Point Mutations in a Minibinder against YwpF

The target is the YwpF protein from Bacillaceae.

Target sequence: MKTFRLISLEIVEENGLKHIELVDGLIINKEDDQNTWLIEVYTTPTNFEFFEKALQSQQEFIVRAVISKEDNDPVSFHIKARSVRKLETNISIMLQGTLKRTSRKNYAELLLKDLMDKGFSGDTLLNEFKEKLKNKPYLTPPSNTSTFSEGSVGM

Starting binder sequence: MIDVDRIIEEVKRRRYFIAEFPVDDQTPEELERVAEQIVEAMSSNPRVEIIGVVFLDEEDGDALLVIFFRAGGERYRLMLFLRARRQ

The two are predicted to dock like this:
């Protein structure tokens, strides 16, 4: 079982990405036969109703998480909410699921192609590419497939 | 038999404590009983204020117990995976 720092979390929705403000977070690879991951999210109360409804309906999500270090590529997961708990002023959400595989190379290539399609070129393209990688904006994945390297996302 | 003072010292360094906790019997009743004993042990320590408890059963007969608590004015997490002992 391996524990990692959760740096950022976004939910993939039909119309874009929903950023989840983190007060704190943990991500745990259970290293079990089912390859189960747990994501514990400590966040503001504004997210309570969303996750409570998702818990009650057993809604499945795709999420994108940055793990351990701010400059790591995002990793995608298929998850469901397992619990939502109000704790004083904030809430704790337990998510459980499995890694959605994709390659780091594919992310960088998709970003570069997106910028070129938007008309960036030359030094402007390079600067924007560097800034987007630094800020780690997410691209909406294809609805039926996404491949990330199942690699060491370590601490 | 949980060592609450050790848990408090570990969480001061990391803000959480995560461990596997072996149980002899994985029936739902026994897992709940063990979880209740752990919560009682935590709450009985005068250094600990329980903020919240989450108990989740797992498909393979394991359970996850999460205790959110305050010690010394700070918030911490105890996460215990209740699992059968290997024979």
């Amino acid at each position: 079982m391996k524990t990692f720092r959760l740096i950022s979390l976004e939910i993939v929705e039909e119309n874009g990405l929903k950023h989840i403000e983190l007060v704190d977070g943990l991500i745990i690879n259970k290293e079990d036969d089912q390859n189960t991951w747990l994501i514990e999210v400590y966040t503001t109360p504004t997210n309570f109703e969303f996750f409570e409804k998702a818990l009650q309906s057993q809604q499945e999500f795709i999420v994108r998480a940055v793990i351990s270090k701010e400059d790591n590529d995002p990793v995608s997961f298929h998850i469901k909410a397992r619990s939502v708990r109000k704790l004083e002023t904030n809430i704790s959400i337990m998510l459980q699921g499995t890694l959605k595989r994709t390659s780091r190379k594919n992310y960088a290539e998709l970003l570069l192609k997106d910028l070129m399609d938007k008309g960036f070129s030359g030094d402007t393209l390079l600067n924007e590419f560097k800034e987007k990688l630094k800020n780690k904006p997410y691209l909406t994945p294809p609805s039926n497939t996404s491949t990330f390297s199942e690699g060491s996302v370590g601490m | 038999m949980i060592d609450v003072d050790r848990i408090i010292e570990e969480v001061k360094r990391r803000r959480y404590f995560i461990a596997e906790f072996p149980v002899d019997d994985q029936t739902p009743e026994e897992l709940e009983r063990v979880a209740e004993q752990i919560v009682e042990a935590m709450s009985s320590n005068p250094r600990v204020e329980i903020i919240g408890v989450v108990f989740l059963d797992e498909e393979d007969g394991d359970a996850l117990l999460v205790i959110f608590f305050r010690a010394g004015g700070e918030r911490y997490r105890l996460m215990l995976f209740l699992r059968a002992r290997r024979q």

Every structure and every change in binding described here is the output of a computational model, not a laboratory observation.

1. The first candidate carries p.Tyr16Trp, p.Val66Trp and p.Arg70His. In the starting binder, Tyr16 on the first strand packs against target Thr3 and Leu26, Val66 on the third strand only grazes target Met94, and Arg70 on the same strand forms a salt bridge with target Glu88. The three mutations on the binder: predicted binding down versus the running best, so the starting design is kept. Trp16 trades Thr3 for target Arg5, Trp66 spreads over target Leu26, Ile28, Glu40 and Met94, and His70 keeps only a hydrogen bond to Glu88. The weaker charge pairing at Glu88 may contribute, though the three changes cannot be separated.

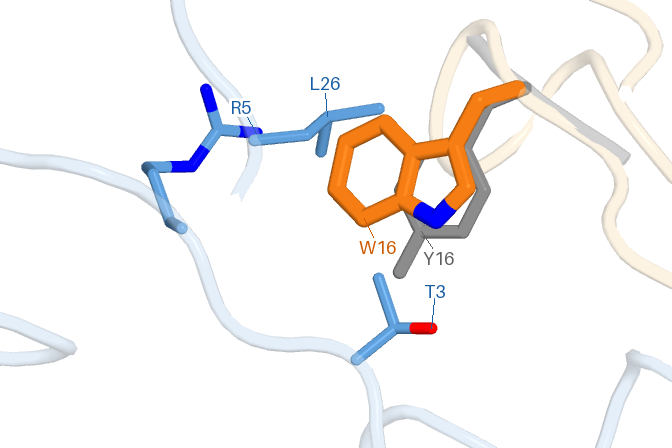
Close-up of p.Tyr16Trp near target Thr3, Arg5 and Leu26, with the old side chain in gray, the new one in orange, the target's residues in blue, and the old binder laid onto the new pose. Throughout, dashed lines are the polar contacts of just the one model drawn; the description keeps to bonds found in a majority of the models.

2. This candidate has one mutation, p.Phe68Met. Phe68, on the third strand, packs against target Leu87 and Ser92. Summary line: p.Phe68Met and predicted binding to the target. Direction: sharply downward. The mutation is dropped. Met68 still meets Leu87 and reaches target Tyr42, but leaves Ser92, while binder Arg77 gains packing on target Asp24. These contacts do not account for so large a predicted loss.

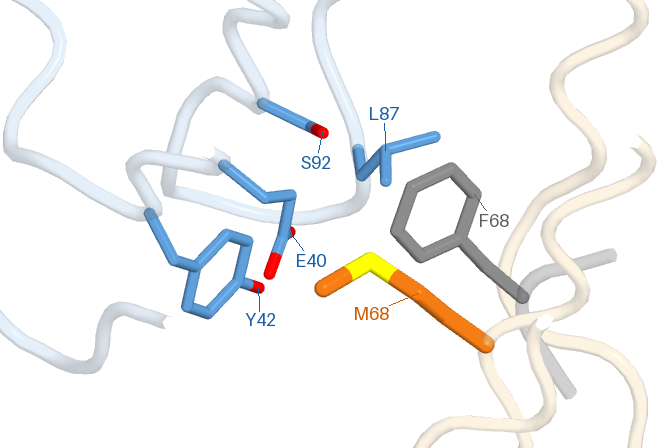
Close-up of p.Phe68Met with target Glu40, Tyr42, Leu87 and Ser92.

3. Let's talk about p.Arg70Gln, p.Arg75Met and p.Phe81Met, made together. Arg70 pairs with target Glu88; Arg75, on the fourth strand, packs on target Tyr42; and Phe81, farther along that strand, covers target Met1, Lys30 and Leu38. The combination is predicted to hurt binding badly, and the running best is unchanged. Gln70 retains a hydrogen bond to Glu88, Met75 stays on Tyr42, and Met81 loses Leu38. Binder Asp60 and Asp62 gain salt bridges with Lys30, yet the candidate still falls. Losing the positive charge opposite Glu88 is one plausible cause among the three mutations.

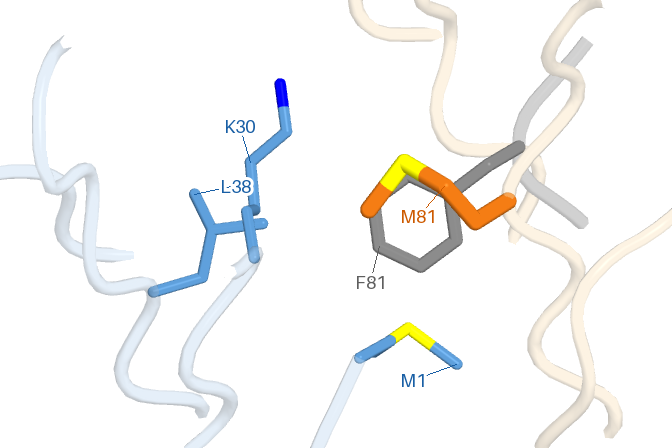
Close-up of p.Phe81Met with target Met1, Lys30 and Leu38.

4. Two mutations are paired here, p.Val54Trp and p.Leu64Val. Val54, on the second strand, packs on target Arg85, and Leu64, on the third, lightly brushes target Leu38 and Met94. So, the double variant versus the running best: the variant is predicted to bind much more weakly, and it is set aside. The model finds no reliable placement for it, so there are no new contacts to read. Tryptophan is far larger than valine and may not fit beside Arg85, but the pair leaves this unproven.

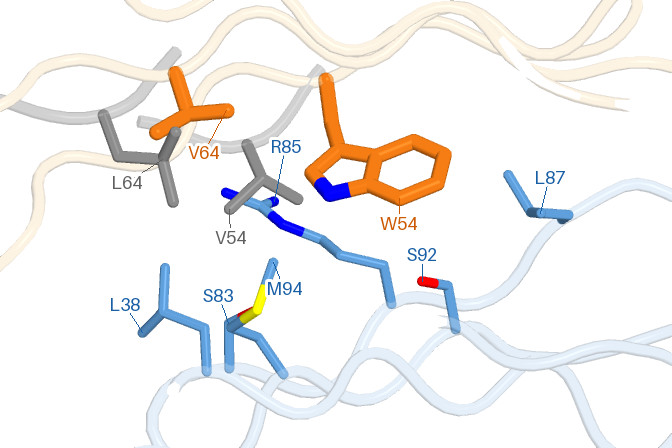
Close-up of p.Val54Trp and p.Leu64Val with target Leu38, Ser83, Arg85, Leu87, Ser92 and Met94.

5. The next candidate combines p.Ile18Val, p.Glu58Leu and p.Met79Arg. Ile18, on the first strand, packs on target Thr3 and Ile28; Glu58, on the second, forms a salt bridge with target Lys30; and Met79, on the fourth, packs on Ile28. Assuming the binder acquires all three, the complex with the target is predicted to be far less stable, and none is carried forward. The modelled interface is too uncertain to interpret. A charged arginine facing nonpolar Ile28 is a reasonable suspect, no more.

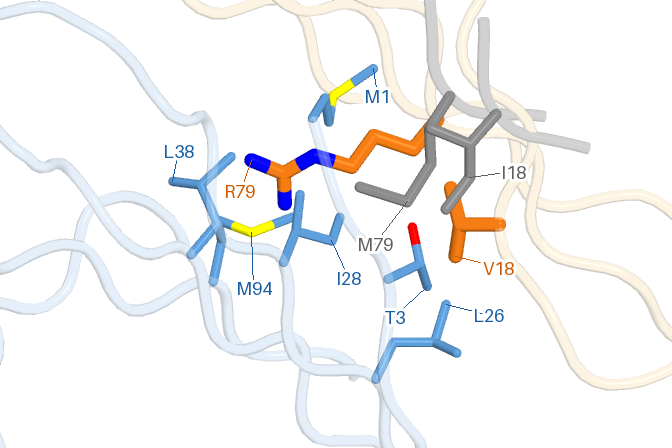
Close-up of p.Ile18Val and p.Met79Arg near target Met1, Thr3, Leu26, Ile28, Leu38 and Met94, with the variant laid onto the earlier design's pose.

6. Here p.Ile18Thr, p.Leu64Pro and p.Phe68Ala arrive together. Ile18 rests on target Thr3 and Ile28, Leu64 sits loosely by Leu38 and Met94, and Phe68 packs on Leu87 and Ser92. The triple mutation on the binder: predicted binding down steeply versus the running best, which stays in place. The binder shifts on the target. Thr18 holds Thr3, now with a hydrogen bond, but loses Ile28; Pro64 packs on target Arg82; and Ala68 has no lasting contact. The backbone hydrogen bonds from binder Val53 to target Arg85 and from Asp57 to Arg82 vanish, as does the Glu58 salt bridge with Lys30. Threonine's greater polarity may suit Ile28 poorly, but the blame is shared.

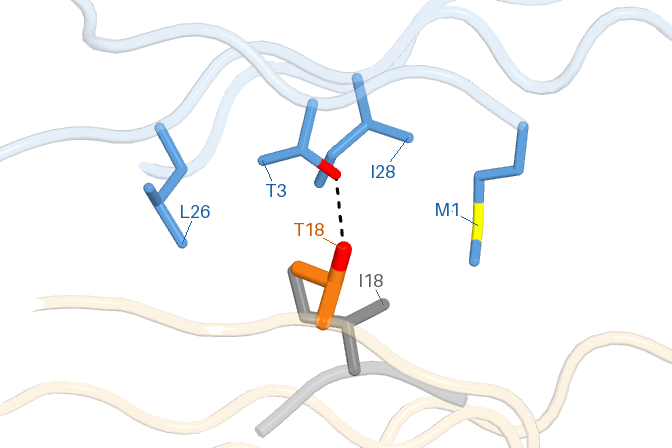
Close-up of p.Ile18Thr with target Met1, Thr3, Leu26 and Ile28.

7. This candidate contains p.Glu58Asp, p.Arg70Asn and p.Arg75Gln. Glu58 pairs with target Lys30, Arg70 with target Glu88, and Arg75 packs on target Tyr42. Summary line: the three mutations and predicted binding to the target. Direction: downward. The earlier binder is retained. Asp58 bridges to both Lys30 and Arg82, while Asn70 and Gln75 make hydrogen bonds to Glu88 and Tyr42. Binder Val53 loses its backbone hydrogen bond to Arg85. As neutral asparagine cannot pair charges with Glu88, position 70 may be part of the problem.

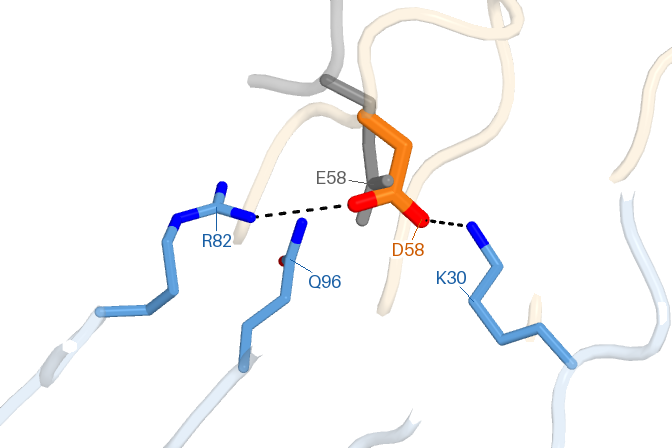
Close-up of p.Glu58Asp with target Lys30, Arg82 and Gln96.

8. Let's talk about p.Leu56Tyr with p.Phe81Val. Leu56, on the second strand, packs on target Arg82 and Met94; Phe81 covers target Met1, Lys30 and Leu38. The pair is predicted to hurt binding severely, so neither mutation is kept. No trustworthy arrangement emerges from the model. Tyrosine is bulkier and more polar than leucine, and valine covers less than phenylalanine; either could matter.

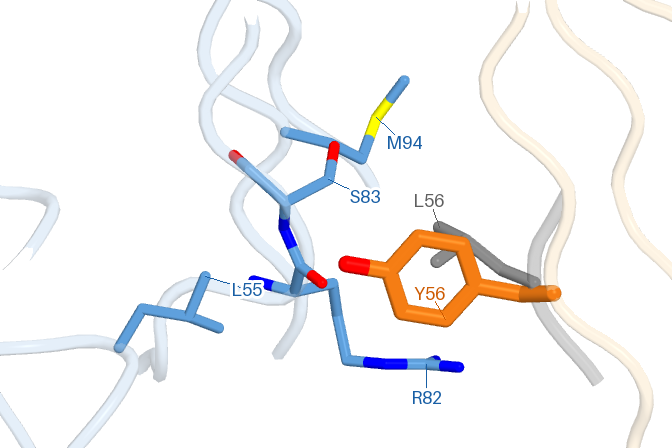
Close-up of p.Leu56Tyr near target Leu55, Arg82, Ser83 and Met94, with the variant laid onto the earlier design's pose.

9. Three mutations are tried at once: p.Leu56Met, p.Leu64Val and p.Arg83Ile. Leu56 packs on target Arg82 and Met94, Leu64 makes slight contact with Leu38 and Met94, and Arg83, on the fourth strand, sits near the like-charged Lys30 of the target. So, the triple variant versus the running best: the variant is predicted to bind more weakly, and the running best stands. Met56 keeps its neighbors and adds target Ser83, Val64 retains only a faint touch on Leu38, and Ile83 has no stable partner. Valine's smaller size may cost some contact with Met94, but the picture does not clearly explain the result.

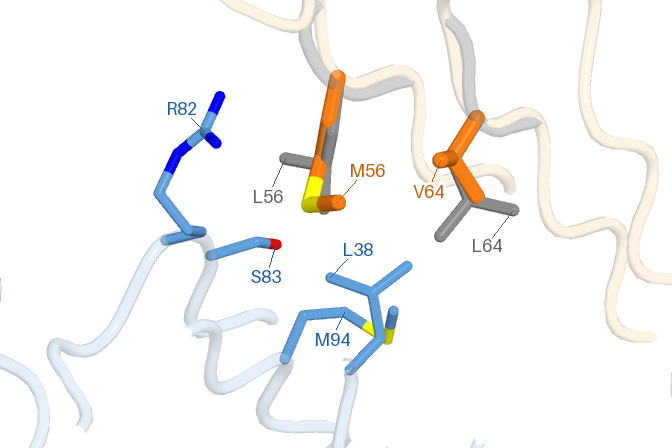
Close-up of p.Leu56Met and p.Leu64Val near target Leu38, Arg82, Ser83 and Met94, with the old binder laid onto the new pose.

10. A single mutation follows, p.Val54Ala, at the second-strand residue that packs on target Arg85. Assuming the binder acquires p.Val54Ala, the complex is predicted to be less stable, and valine remains. Ala54 scarcely reaches Arg85. The smaller side chain probably leaves that target residue less well covered.

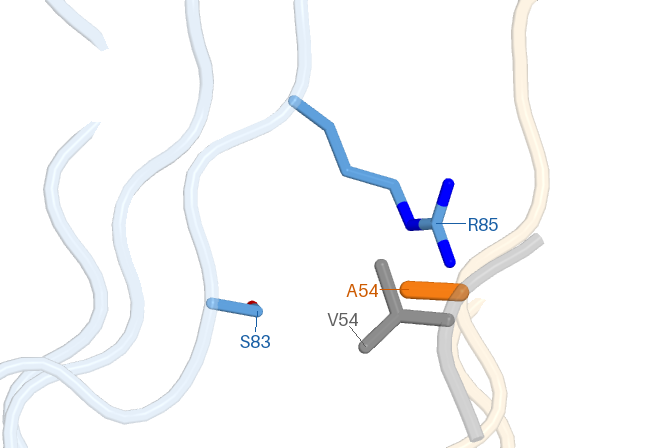
Close-up of p.Val54Ala with target Ser83 and Arg85.

11. This candidate joins p.Glu58Met to p.Arg83Lys. Glu58 forms a salt bridge with target Lys30, and Arg83 lies near the same lysine with a matching positive charge. The two mutations on the binder: predicted binding up versus the running best. Both are carried forward. Met58 packs on Lys30 and Leu38, while Lys83 has no settled contact. Binder Asp60 and Asp62 now form salt bridges with Lys30, although Asp60 also lies near the like-charged Asp32. Methionine's nonpolar side chain may suit Leu38 while the aspartates answer the lysine's charge, but the pair is not separated.

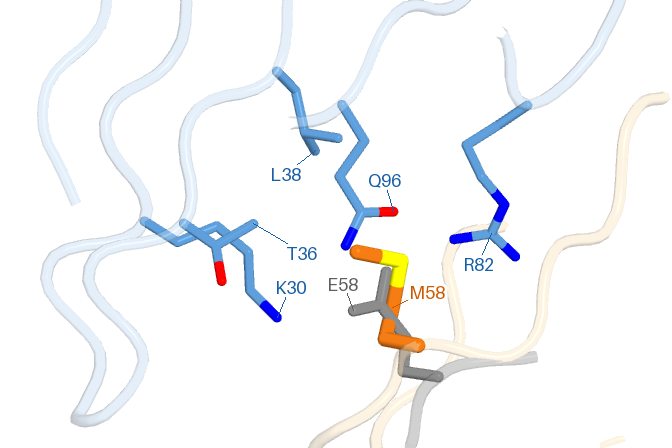
Close-up of p.Glu58Met with target Lys30, Thr36, Leu38, Arg82 and Gln96.

12. On that new background comes p.Phe68Asn, alone. Phe68 packs on target Leu87 and Ser92. Summary line: p.Phe68Asn and predicted binding to the target. Direction: upward. Asn68 joins the running best. It touches only Leu87, so its own contacts do not explain the gain. Elsewhere, binder Arg75 gains a salt bridge with target Asp24 and Val54 packs on Ser83, while Ile51 loses Leu87 and Glu49 comes near like-charged Glu88. The new Arg75 charge pair may help.

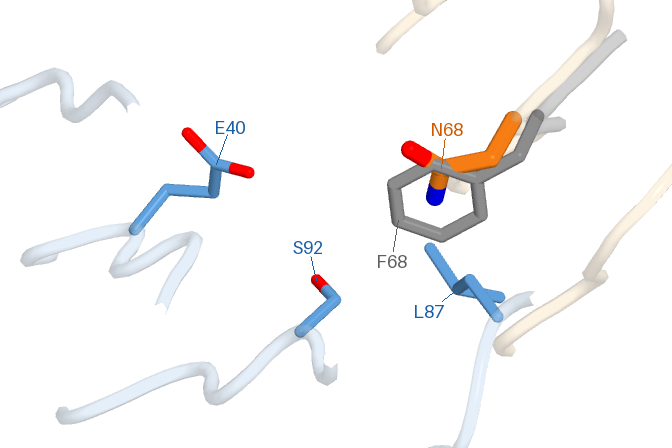
Close-up of p.Phe68Asn with target Glu40, Leu87 and Ser92.

13. Let's talk about p.Arg70Leu and p.Arg75Ile. In the running best, Arg70 both packs on and forms a salt bridge with target Glu88, and Arg75 pairs with target Asp24 and Glu40 while packing on Tyr42. Together the mutations are predicted to hurt binding greatly, and both arginines stay. Leu70 still packs on Glu88, but Ile75 merely skims Tyr42. Binder Asp57 also loses a salt bridge with Arg82. Removing two positive charges that face acidic target residues is the likeliest reason.

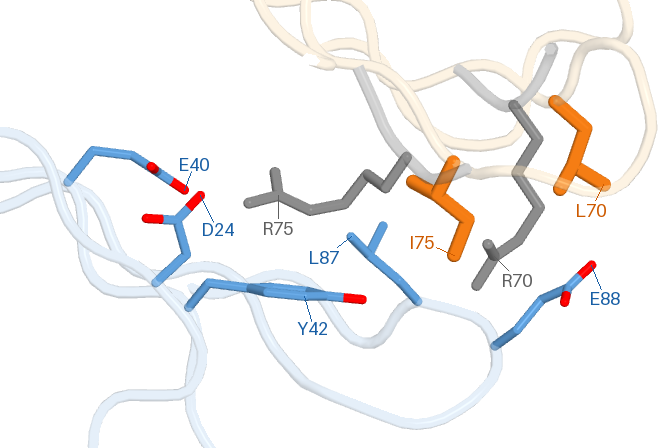
Close-up of p.Arg75Ile and p.Arg70Leu with target Asp24, Glu40, Tyr42, Leu87 and Glu88.

14. The next set is p.Ile18Val, p.Glu20Thr and p.Val66Ala. Ile18 packs on target Met1, Thr3 and Ile28; Glu20, on the same strand, just meets Met1; and Val66 just meets Met94. So, the triple variant versus the running best: the variant is predicted to bind tighter, and all three mutations are adopted. Val18 keeps every one of its neighbors, and Thr20 and Ala66 keep their light touches. The binder backbone at Arg14 gains a hydrogen bond to target Arg5, and Leu64 packs on Met94. Glu49 no longer crowds like-charged Glu88, which may help; no single mutation can be credited.

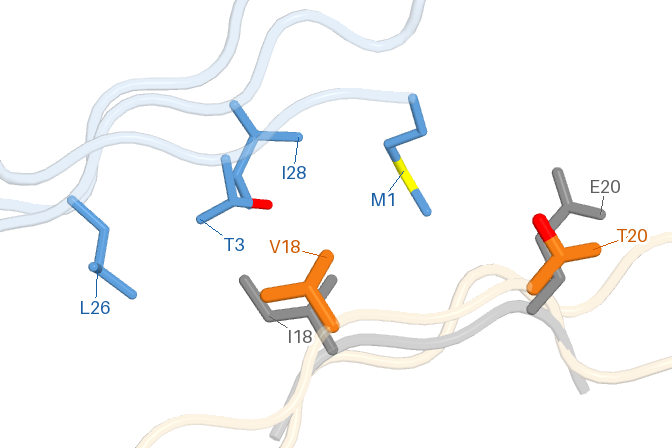
Close-up of p.Ile18Val and p.Glu20Thr with target Met1, Thr3, Leu26 and Ile28.

15. One mutation is tested here, p.Ile51Leu, on the second strand, where Ile51 packs on target Glu88. Assuming the binder acquires p.Ile51Leu, the complex is predicted to be about as stable as before, and the running best keeps isoleucine. Leu51 packs on Glu88 too. Some salt bridges elsewhere disappear, including Asp60 with Lys30 and Arg75 with Glu40, without a clear predicted cost. The two side chains are alike in size and polarity, which fits the result.

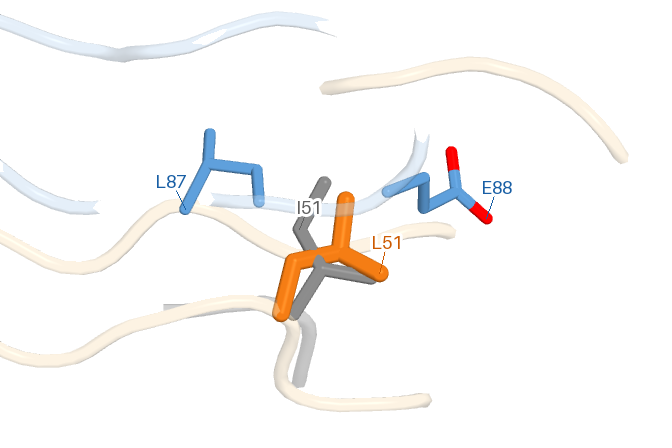
Close-up of p.Ile51Leu with target Leu87 and Glu88.

16. This candidate brings p.Val18Leu, p.Leu56Tyr and p.Asp57Glu. Val18 packs on target Met1, Thr3 and Ile28; Leu56 packs on Arg82 and Met94; and Asp57 holds Arg82 through a backbone hydrogen bond and a salt bridge. The three mutations on the binder: predicted binding down heavily versus the running best, and none is accepted. The model gives no dependable interface. Tyrosine's added bulk and polarity at position 56 may be at fault, but the other two changes cannot be excluded.

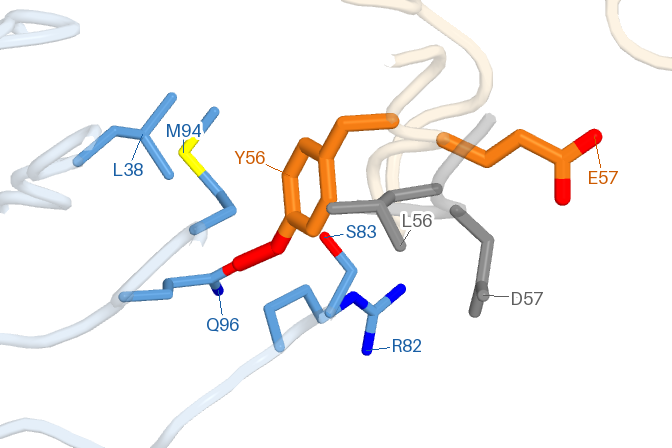
Close-up of p.Leu56Tyr and p.Asp57Glu with target Leu38, Arg82, Ser83, Met94 and Gln96.

The overall best is therefore the candidate from trial 14, carrying p.Ile18Val, p.Glu20Thr, p.Glu58Met, p.Val66Ala, p.Phe68Asn and p.Arg83Lys. Its binding is predicted to be far better than that of the starting design.

Final binder sequence: MIDVDRIIEEVKRRRYFVATFPVDDQTPEELERVAEQIVEAMSSNPRVEIIGVVFLDMEDGDALLAINFRAGGERYRLMLFLKARRQ

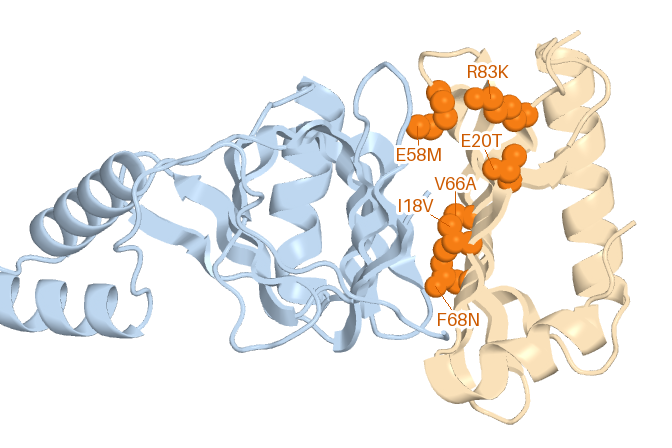
The whole final complex, with the target in pale blue, the binder in pale orange, and the side chains that differ from the start as orange spheres.

What This Target Wants from a Binder

The predictions favor positive charge where the target is acidic. Arg70 faces Glu88, and Arg75 faces Asp24 and Glu40; every candidate that replaces either one with a neutral side chain, or Arg70 with histidine, is predicted to be weaker, though always alongside other mutations. Arg77 also pairs with Asp24 and Glu40 but is never varied. Around target Lys30, binder Asp60 and Asp62 supply negative charge, leaving position 58 free for a nonpolar methionine beside Leu38.

Nonpolar side chains of the right size suit the rest. Valine at 54 is favored beside Arg85: alanine alone is predicted to be weaker, and tryptophan does badly in company. Leucine at 56 is favored over tyrosine or methionine, valine is accepted at 18, and either isoleucine or leucine serves at 51. Phenylalanine at 81 is worth keeping, though its replacements are never tested alone. At 68, asparagine is favored and methionine is not, for reasons the contacts leave open.

The changes to avoid are neutral replacements for the arginines at 70 and 75, tyrosine at 56 and, more tentatively, a charge at 79. Extra contact is no guarantee either: tryptophan at 66 touches more of the target, yet it appears in a candidate predicted to be weaker.